A tryptophan in a loop near the N terminus of the target, a NUDIX hydrolase from the DPANN group, marks one edge of the site for this 94-residue minibinder. The structures and binding changes described here are all computed, and none is measured.

Target: MNPIKWIPGKEYKRIFGQVPRVTADLVILNNKREVLLSKRDIPPHAGSWHLPGGMVRRGERVAQAALRIGKAETGLKIKLENCAGLFDSPNRVPRMHDITLVFRAKIIGGKVKGSWQGQEMRFFNTRKLPRMFFEHNKEVEITNKRSAGKQGQFYWKD

Starting binder: GKIKFDESGFNERVLRALRRIARRIEEAVDKDVSDIFAVRLYGVDDDVMEKVIAALEQMIADVDFSVTTYIELEIDYDKVTVEIKKLSDMEKEQ

Modelled complex:
């Protein structure tokens, strides 16, 4: 088994220039209902804040991906509360199309001390967000809405 | 034990990321625990990525744990997720 799993950049761009990526983003809330964000330090979009997120792997359930991403990118133990929706982002990065599942989560273990593995992280009031990466502000917004009884979280509506 | 790799040929950001990966692998092995963490690389092209791959292989060559690294792209080679599992945990999952 190859312990280093990667797709060379040309092949990656070829594949995902033809089909969308499936990703999961996490809206992790503390007891004050503030969202945890990470800061991007370099171009493009330097200085913008983003949600923890990443690709869903082949053979991985989307909830498993969200839990893996939360632990890997924040060091926190989280509990998923729901999947708040799906975002269709046909130009999230140059020549790539993302379909993103947005999960709301709460912290059940660990603490954030301003950074994780060199990445600056802070909690923000969801109604006073900083400058956000792409459409991450809209991803946070949908987790604030009351949707009990309105959704199959995995349904698409016209 | 100390985990080492050829540090030549990297800019400072990439080198700090690789040293962080090595330190976290060493810590997990020393504490005899499973772990998972992601580190951002930023600004790595294909030539540098080949050197990154070689460094990762050097870090894990003699480690008595199952160490798997995933290199992911959002904008460039910008994230490495490292999964460290104790061999006993893998046997129970099978």
């Amino acid at each position: 088994m190859n312990p280093i799993k990667w797709i060379p950049g040309k092949e990656y761009k070829r594949i995902f220039g033809q089909v969308p990526r499936v990703t999961a983003d996490l809206v992790i809330l503390n007891n004050k209902r503030e969202v945890l964000l990470s800061k991007r330090d370099i171009p493009p979009h330097a200085g913008s804040w983003h949600l923890p997120g990443g690709m869903v792997r082949r053979g991985e359930r989307v909830a498993q991906a969200a839990l893996r991403i939360g632990k890997a990118e924040t060091g926190l133990k989280i509990k998923l509360e729901n999947c708040a929706g799906l975002f269709d982002s046909p130009n999230r990065v140059p020549r790539m199309h993302d379909i993103t599942l947005v999960f709301r989560a709460k912290i059940i273990g660990g603490k954030v001390k301003g950074s994780w593995q060199g990445q600056e992280m802070r909690f923000f009031n969801t109604r006073k967000l900083p400058r956000m990466f792409f459409e991450h502000n809209k991803e946070v917004e949908i987790t604030n809405k009351r949707s009990a009884g309105k959704q199959g979280q995995f349904y698409w509506k016209d | 034990g100390k985990i080492k790799f050829d540090e030549s040929g990297f800019n400072e950001r990439v080198l700090r990321a690789l040293r962080r990966i090595a330190r976290r692998i060493e810590e997990a092995v020393d504490k005899d625990v499973s772990d998972i963490f992601a580190v951002r690389l930023y600004g790595v092209d294909d030539d540098v990525m080949e050197k990154v791959i070689a460094a990762l292989e050097q870090m894990i060559a003699d480690v008595d744990f199952s160490v798997t690294t995933y290199i992911e792209l959002e904008i460039d080679y910008d994230k490495v997720t490292v999964e460290i599992k104790k061999l006993s945990d893998m046997e129970k999952e099978q």

That tryptophan is the target's Trp6. The binder's second helix covers it while the binder's second strand pairs with the neighboring backbone. Each step mutates the best binder so far, which I call the reference.

## Step 1: Arg20Asn/Ile36Leu/Leu73Ile

Arg20, in the first helix, hydrogen-bonds to the backbone of target Gln117. Ile36, in the first strand, rests on target Arg68, Lys71 and Ala72, and Leu73, in the second, makes a backbone bond to target Tyr12. Mutating all three leaves the predicted hold about the same, so the reference stands. Asn20 and Leu36 keep their partners, while Ile73 pairs with target Pro3 and Lys5, suggesting that the strand can slide.

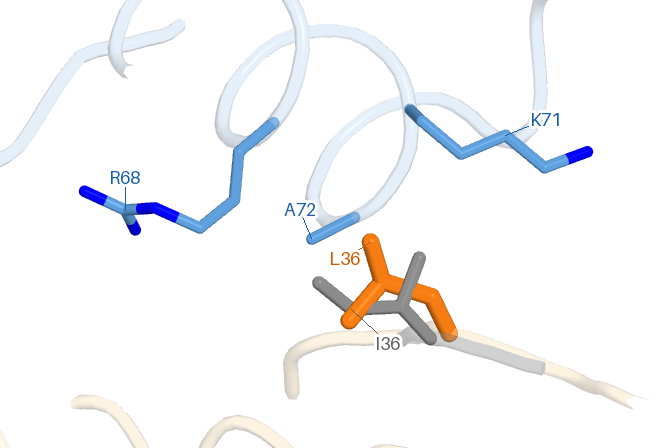
Ile36Leu beside target Arg68, Lys71 and Ala72, with the old side chain gray, the new orange and target residues blue. The close-ups each come from a single predicted structure, whose polar contacts are dashed; the text counts only contacts that most of the models share.

## Step 2: Glu91Leu

Glu91, in the third helix, has no lasting contact with the target. Leucine here greatly weakens predicted affinity and is dropped. The variant cannot be placed on the target with confidence, and the contacts do not explain why.

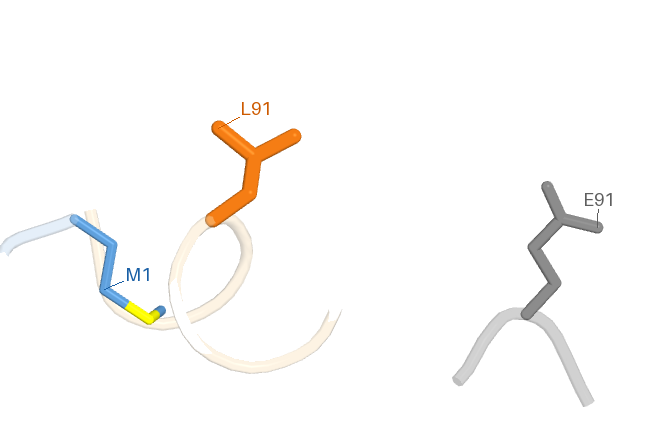
Glu91Leu near target Met1, with the variant laid onto the reference pose.

## Step 3: Glu57Lys/Tyr70His/Glu74Trp

Glu57, in the second helix, lies against target Ile4. Tyr70, in the second strand, covers target Lys5 and Arg57, and Glu74, in the following loop, grazes target Arg21. Together the mutations improve predicted binding, and this becomes the reference.

Lys57 stays on Ile4, His70 moves to target Met1, and Trp74 takes over Lys5 and Arg57. An indole offers those long, basic side chains a broad face to lie on, though this step cannot apportion the credit.

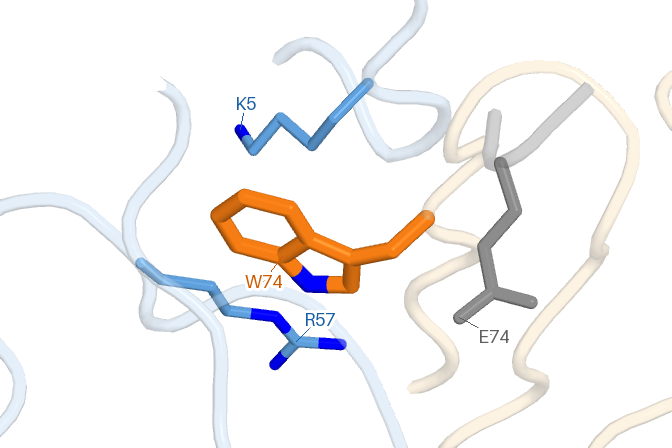
Glu74Trp with target Lys5 and Arg57, the old binder laid onto the new pose.

## Step 4: Trp74Glu

Trp74 now packs against target Lys5 and Arg57. With glutamate restored, the complex is expected to form less readily, so tryptophan stays. Glu74 makes a salt bridge to Arg57 but loses Lys5. This isolates a contribution from the tryptophan, whose broad surface seems worth more than a charge pair.

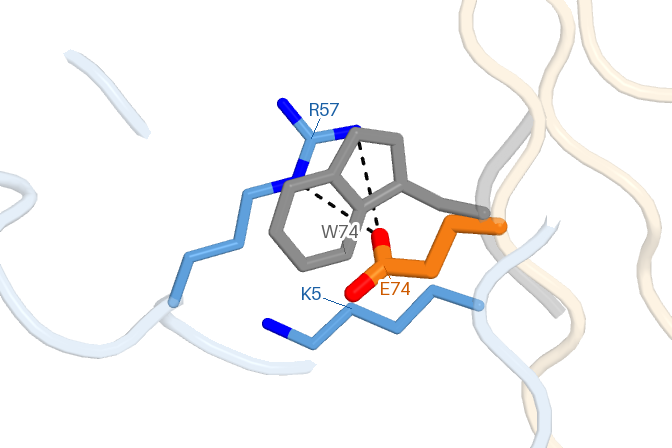
Trp74Glu beside target Lys5 and Arg57.

## Step 5: Asp76Gly

Asp76, in the same loop, hydrogen-bonds to target Tyr12 and leans on target Met55. With glycine the modelled hold is neither tighter nor looser, and the reference is kept. Both contacts disappear, so they probably contribute little in this pose.

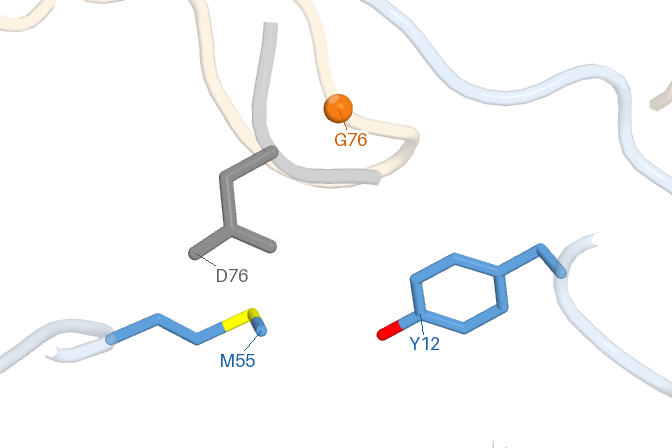
Asp76Gly with target Tyr12 and Met55.

## Step 6: Thr69Ile

Thr69, in the second strand, paired with target Pro3 and Lys5 in the starting design but has no consistent partner in the reference. Isoleucine improves predicted affinity and is carried forward.

The pose shifts, and Ile69 recovers that backbone pairing while packing on target Ile4. Binder Arg40 trades its salt bridge to target Glu73 for hydrogen bonds to target Ser38 and His50. Both threonine and isoleucine are beta-branched and suit a strand, but a wholly nonpolar side chain is the better neighbor for Ile4 and probably holds this register in place.

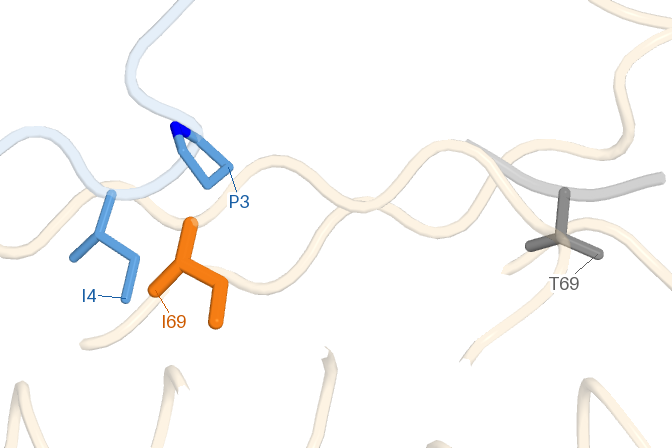
Thr69Ile with target Pro3 and Ile4, the old binder laid onto the new pose.

## Step 7: Ile36Val/Lys57Tyr/Glu72Ala

Ile36 sits on the target helix bearing Arg68, Lys71 and Ala72, Lys57 touches target Ile4, and Glu72, in the second strand, forms a salt bridge with target Arg57. The combination brings no clear change in computed binding and is set aside. Val36 retains only Ala72, Tyr57 adds target Asn2 and Pro3, and the alanine at 72 meets target Ile7 and Tyr12. Gains and losses may cancel.

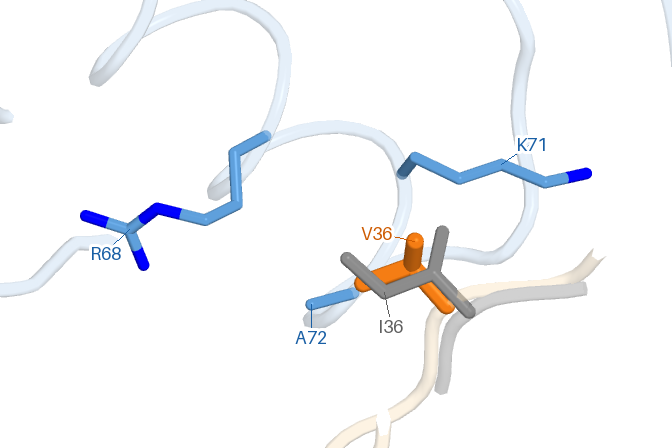
Ile36Val against target Arg68, Lys71 and Ala72.

## Step 8: Arg20Glu

Arg20 rests on target Gln117. If its charge is reversed, the complex is predicted to form about as readily, and arginine remains. Glu20 settles on target Trp116 instead, so this edge of the interface seems indifferent to the sign of the charge.

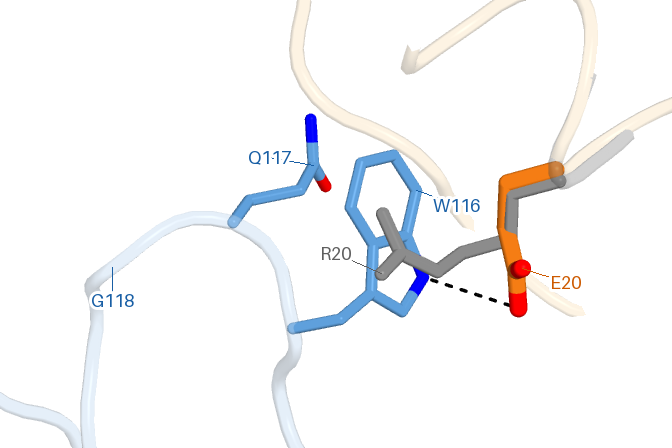
Arg20Glu near target Trp116, Gln117 and Gly118.

## Step 9: Lys79Leu

Lys79, in the third strand, forms a salt bridge with target Glu73 and hydrogen-bonds to the backbone of target Gly53. Leucine has little effect on the predicted hold and is not adopted. It still packs on Glu73 but can make neither polar bond. Those bonds may barely repay the cost of stripping water from a lysine.

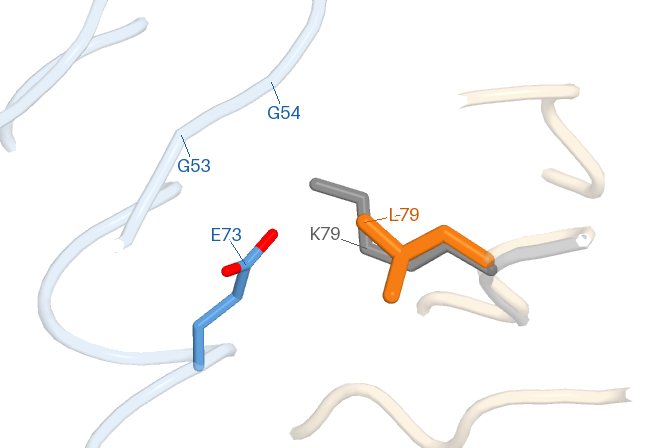
Lys79Leu with target Gly53, Gly54 and Glu73.

## Step 10: Ile53Leu

Ile53, in the second helix, touches both Ile4 and Trp6 of the target. Leucine leaves expected affinity much as it is, so isoleucine stays. Leu53 loses Ile4 but still covers Trp6, which is apparently enough.

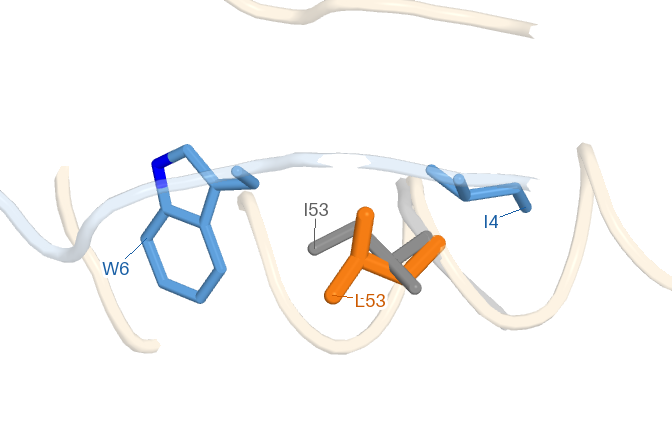
Ile53Leu against target Ile4 and Trp6.

## Step 11: Arg20Lys/Ile69Thr/His70Tyr

Arg20 lies on target Gln117, Ile69 pairs with target Pro3 and Lys5, and His70 packs on target Lys5 and Arg57, hydrogen-bonding to the latter. Against the reference, these mutations diminish predicted binding and are discarded.

Lys20 and Tyr70 only brush the target, and Thr69 lets go. The pose shifts so that binder Leu73 pairs with Pro3, and binder Arg40 returns to target Glu73. This looks like step 6 undone, which points to position 69, though the other mutations may contribute.

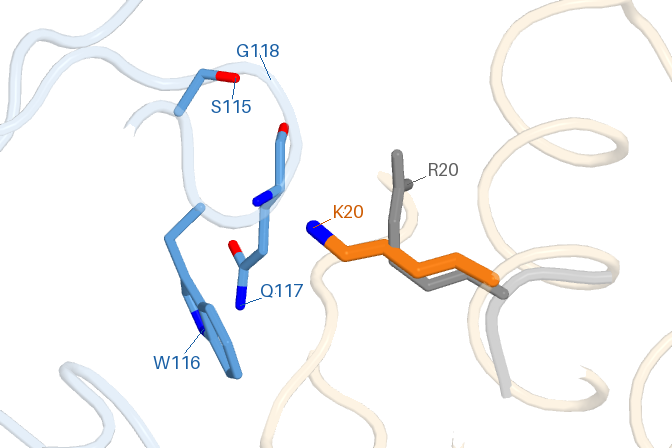
Arg20Lys near target Ser115, Trp116, Gln117 and Gly118.

## Step 12: Arg24Leu

Arg24, in the first helix, lies against target Trp116. With leucine the complex should form about as readily, by the prediction, and the reference holds. The shorter side chain finds no regular partner, so the arginine's contact appears dispensable.

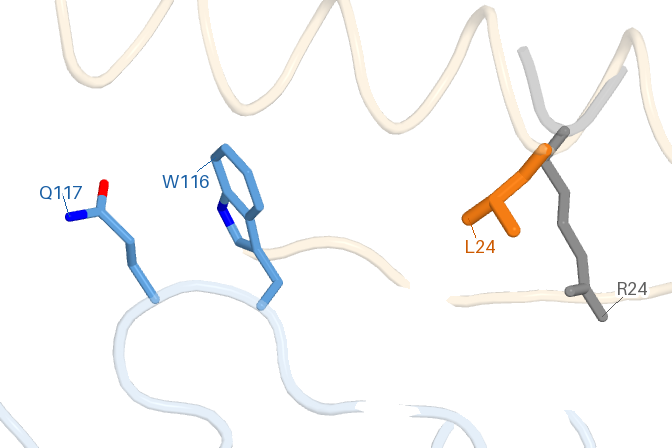
Arg24Leu near target Trp116 and Gln117.

## Step 13: Thr68Asp

Thr68, in the second strand, only skims target Pro3. Aspartate loosens the predicted hold and is not kept. Asp68 has no stable contact, binder Leu73 again pairs with Pro3, and binder Arg40 loses target Ser38, His50 and Gln119. Aspartate is a poor strand former, so it plausibly unsettles the pairing next door even with Ile69 present.

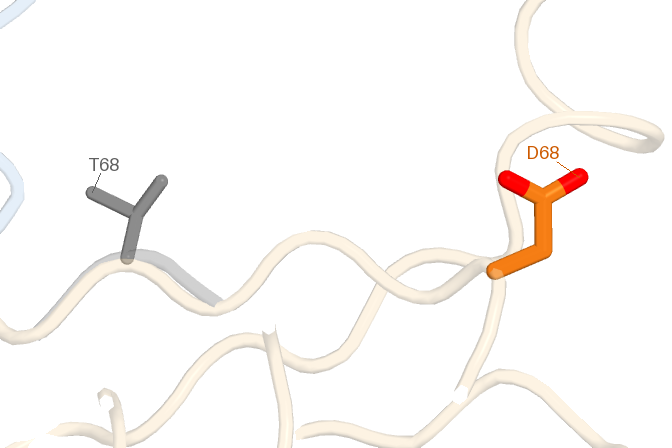
Thr68Asp, with the old binder laid onto the new pose and no target residue close enough to draw.

## Step 14: Ile71Val

Ile71, in the second strand, pairs with the backbone of target Lys5 and packs on target Trp6. Valine leaves modelled affinity essentially unchanged, and isoleucine remains. Both interactions survive, as one might expect of another nonpolar, beta-branched residue.

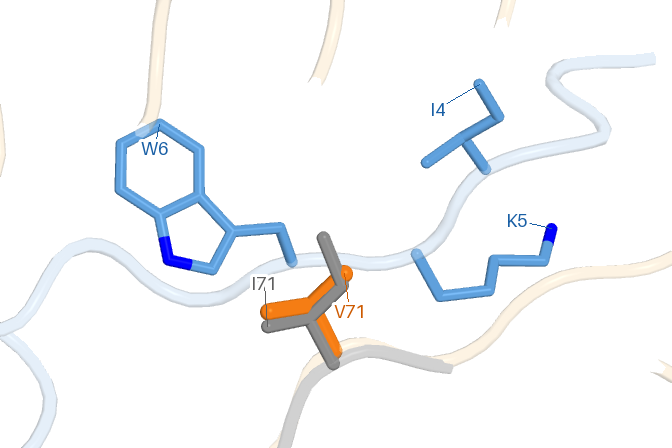
Ile71Val with target Ile4, Lys5 and Trp6.

## Step 15: Arg20Ser/Arg24Lys/Ile36Val

Arg20 and Arg24 touch target Gln117 and Trp116 respectively, and Ile36 spans target Arg68, Lys71 and Ala72. Shortening all three makes no real difference to predicted binding, so the reference stands. Ser20 hydrogen-bonds to Gln117, Lys24 makes only glancing contact, and Val36 gives up Arg68. These positions again seem permissive.

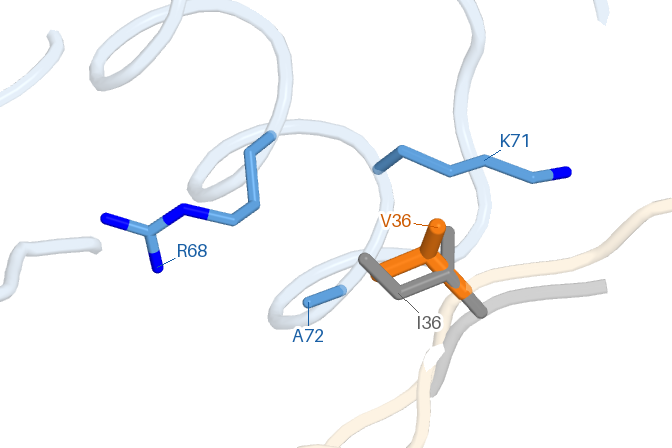
Ile36Val beside target Arg68, Lys71 and Ala72.

## Step 16: Met49Leu/Ile53Val/Trp74Glu

Met49 and Ile53, in the second helix, cover target Trp6, with Ile53 also touching target Ile4. In the current pose Trp74 nestles among target Arg21, Thr23, Gly53, Gly54 and Met55 and hydrogen-bonds to the Gly53 backbone. With all three mutated, the complex is expected to form less readily, and the variant is dropped.

Leu49 and Val53 keep their contacts, whereas Glu74 hardly reaches Arg21 and Gly54. The glycines leave room for a large, flat ring that glutamate cannot replace. Losing tryptophan is the likely cause, in line with step 4, although it is not isolated here.

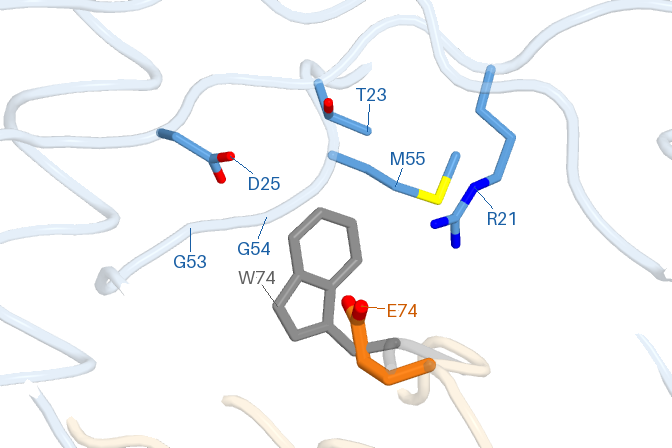
Trp74Glu among target Arg21, Thr23, Asp25, Gly53, Gly54 and Met55.

## Step 17: Arg13Lys

Arg13, in the first helix, lightly touches target Asp41 and Ile42. With lysine the predicted hold is about the same, and arginine stays. Lys13 has no persistent contact, but there was probably little to lose.

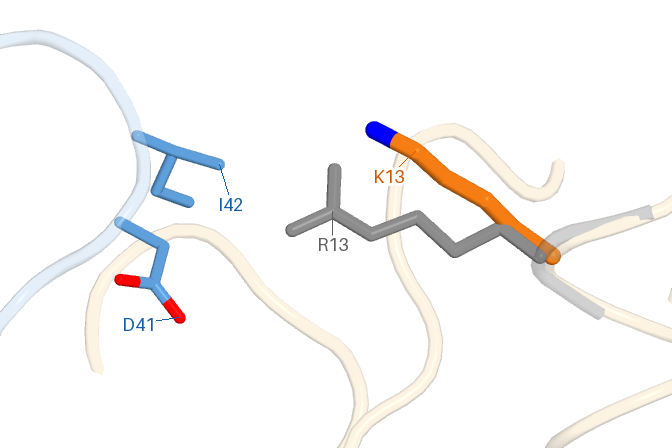
Arg13Lys near target Asp41 and Ile42.

## What the target wants

The best design is the one from step 6, carrying Glu57Lys/Thr69Ile/Tyr70His/Glu74Trp. It is predicted to bind far better than the starting binder, with a confidently modelled interface.

Final binder: GKIKFDESGFNERVLRALRRIARRIEEAVDKDVSDIFAVRLYGVDDDVMEKVIAALKQMIADVDFSVTIHIELWIDYDKVTVEIKKLSDMEKEQ

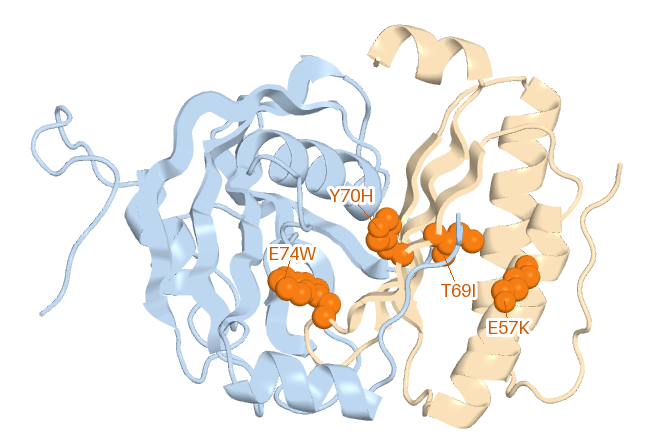
The whole final complex, with the target pale blue, the binder pale orange and side chains that differ from the start as orange spheres.

The predictions favor a binder strand paired with the target's N-terminal segment, with isoleucine at 69 against target Ile4 and a strand-friendly residue such as threonine at 68. They also favor a large aromatic at 74, where tryptophan fills the space by target Gly53 and Gly54. Binder positions 49, 53 and 71 cover target Trp6, and modest nonpolar swaps are tolerated at 53 and 71. Binder Arg40's bonds to target Ser38 and His50 accompany the preferred pose, though that residue was never mutated.

Binder positions 13, 20, 24, 36 and 79 accept the alternatives tried, and the separate contributions of Lys57 and His70 remain unresolved. The predictions argue against glutamate at 74, aspartate at 68, a return to threonine at 69 and, for reasons the interface does not reveal, leucine at 91.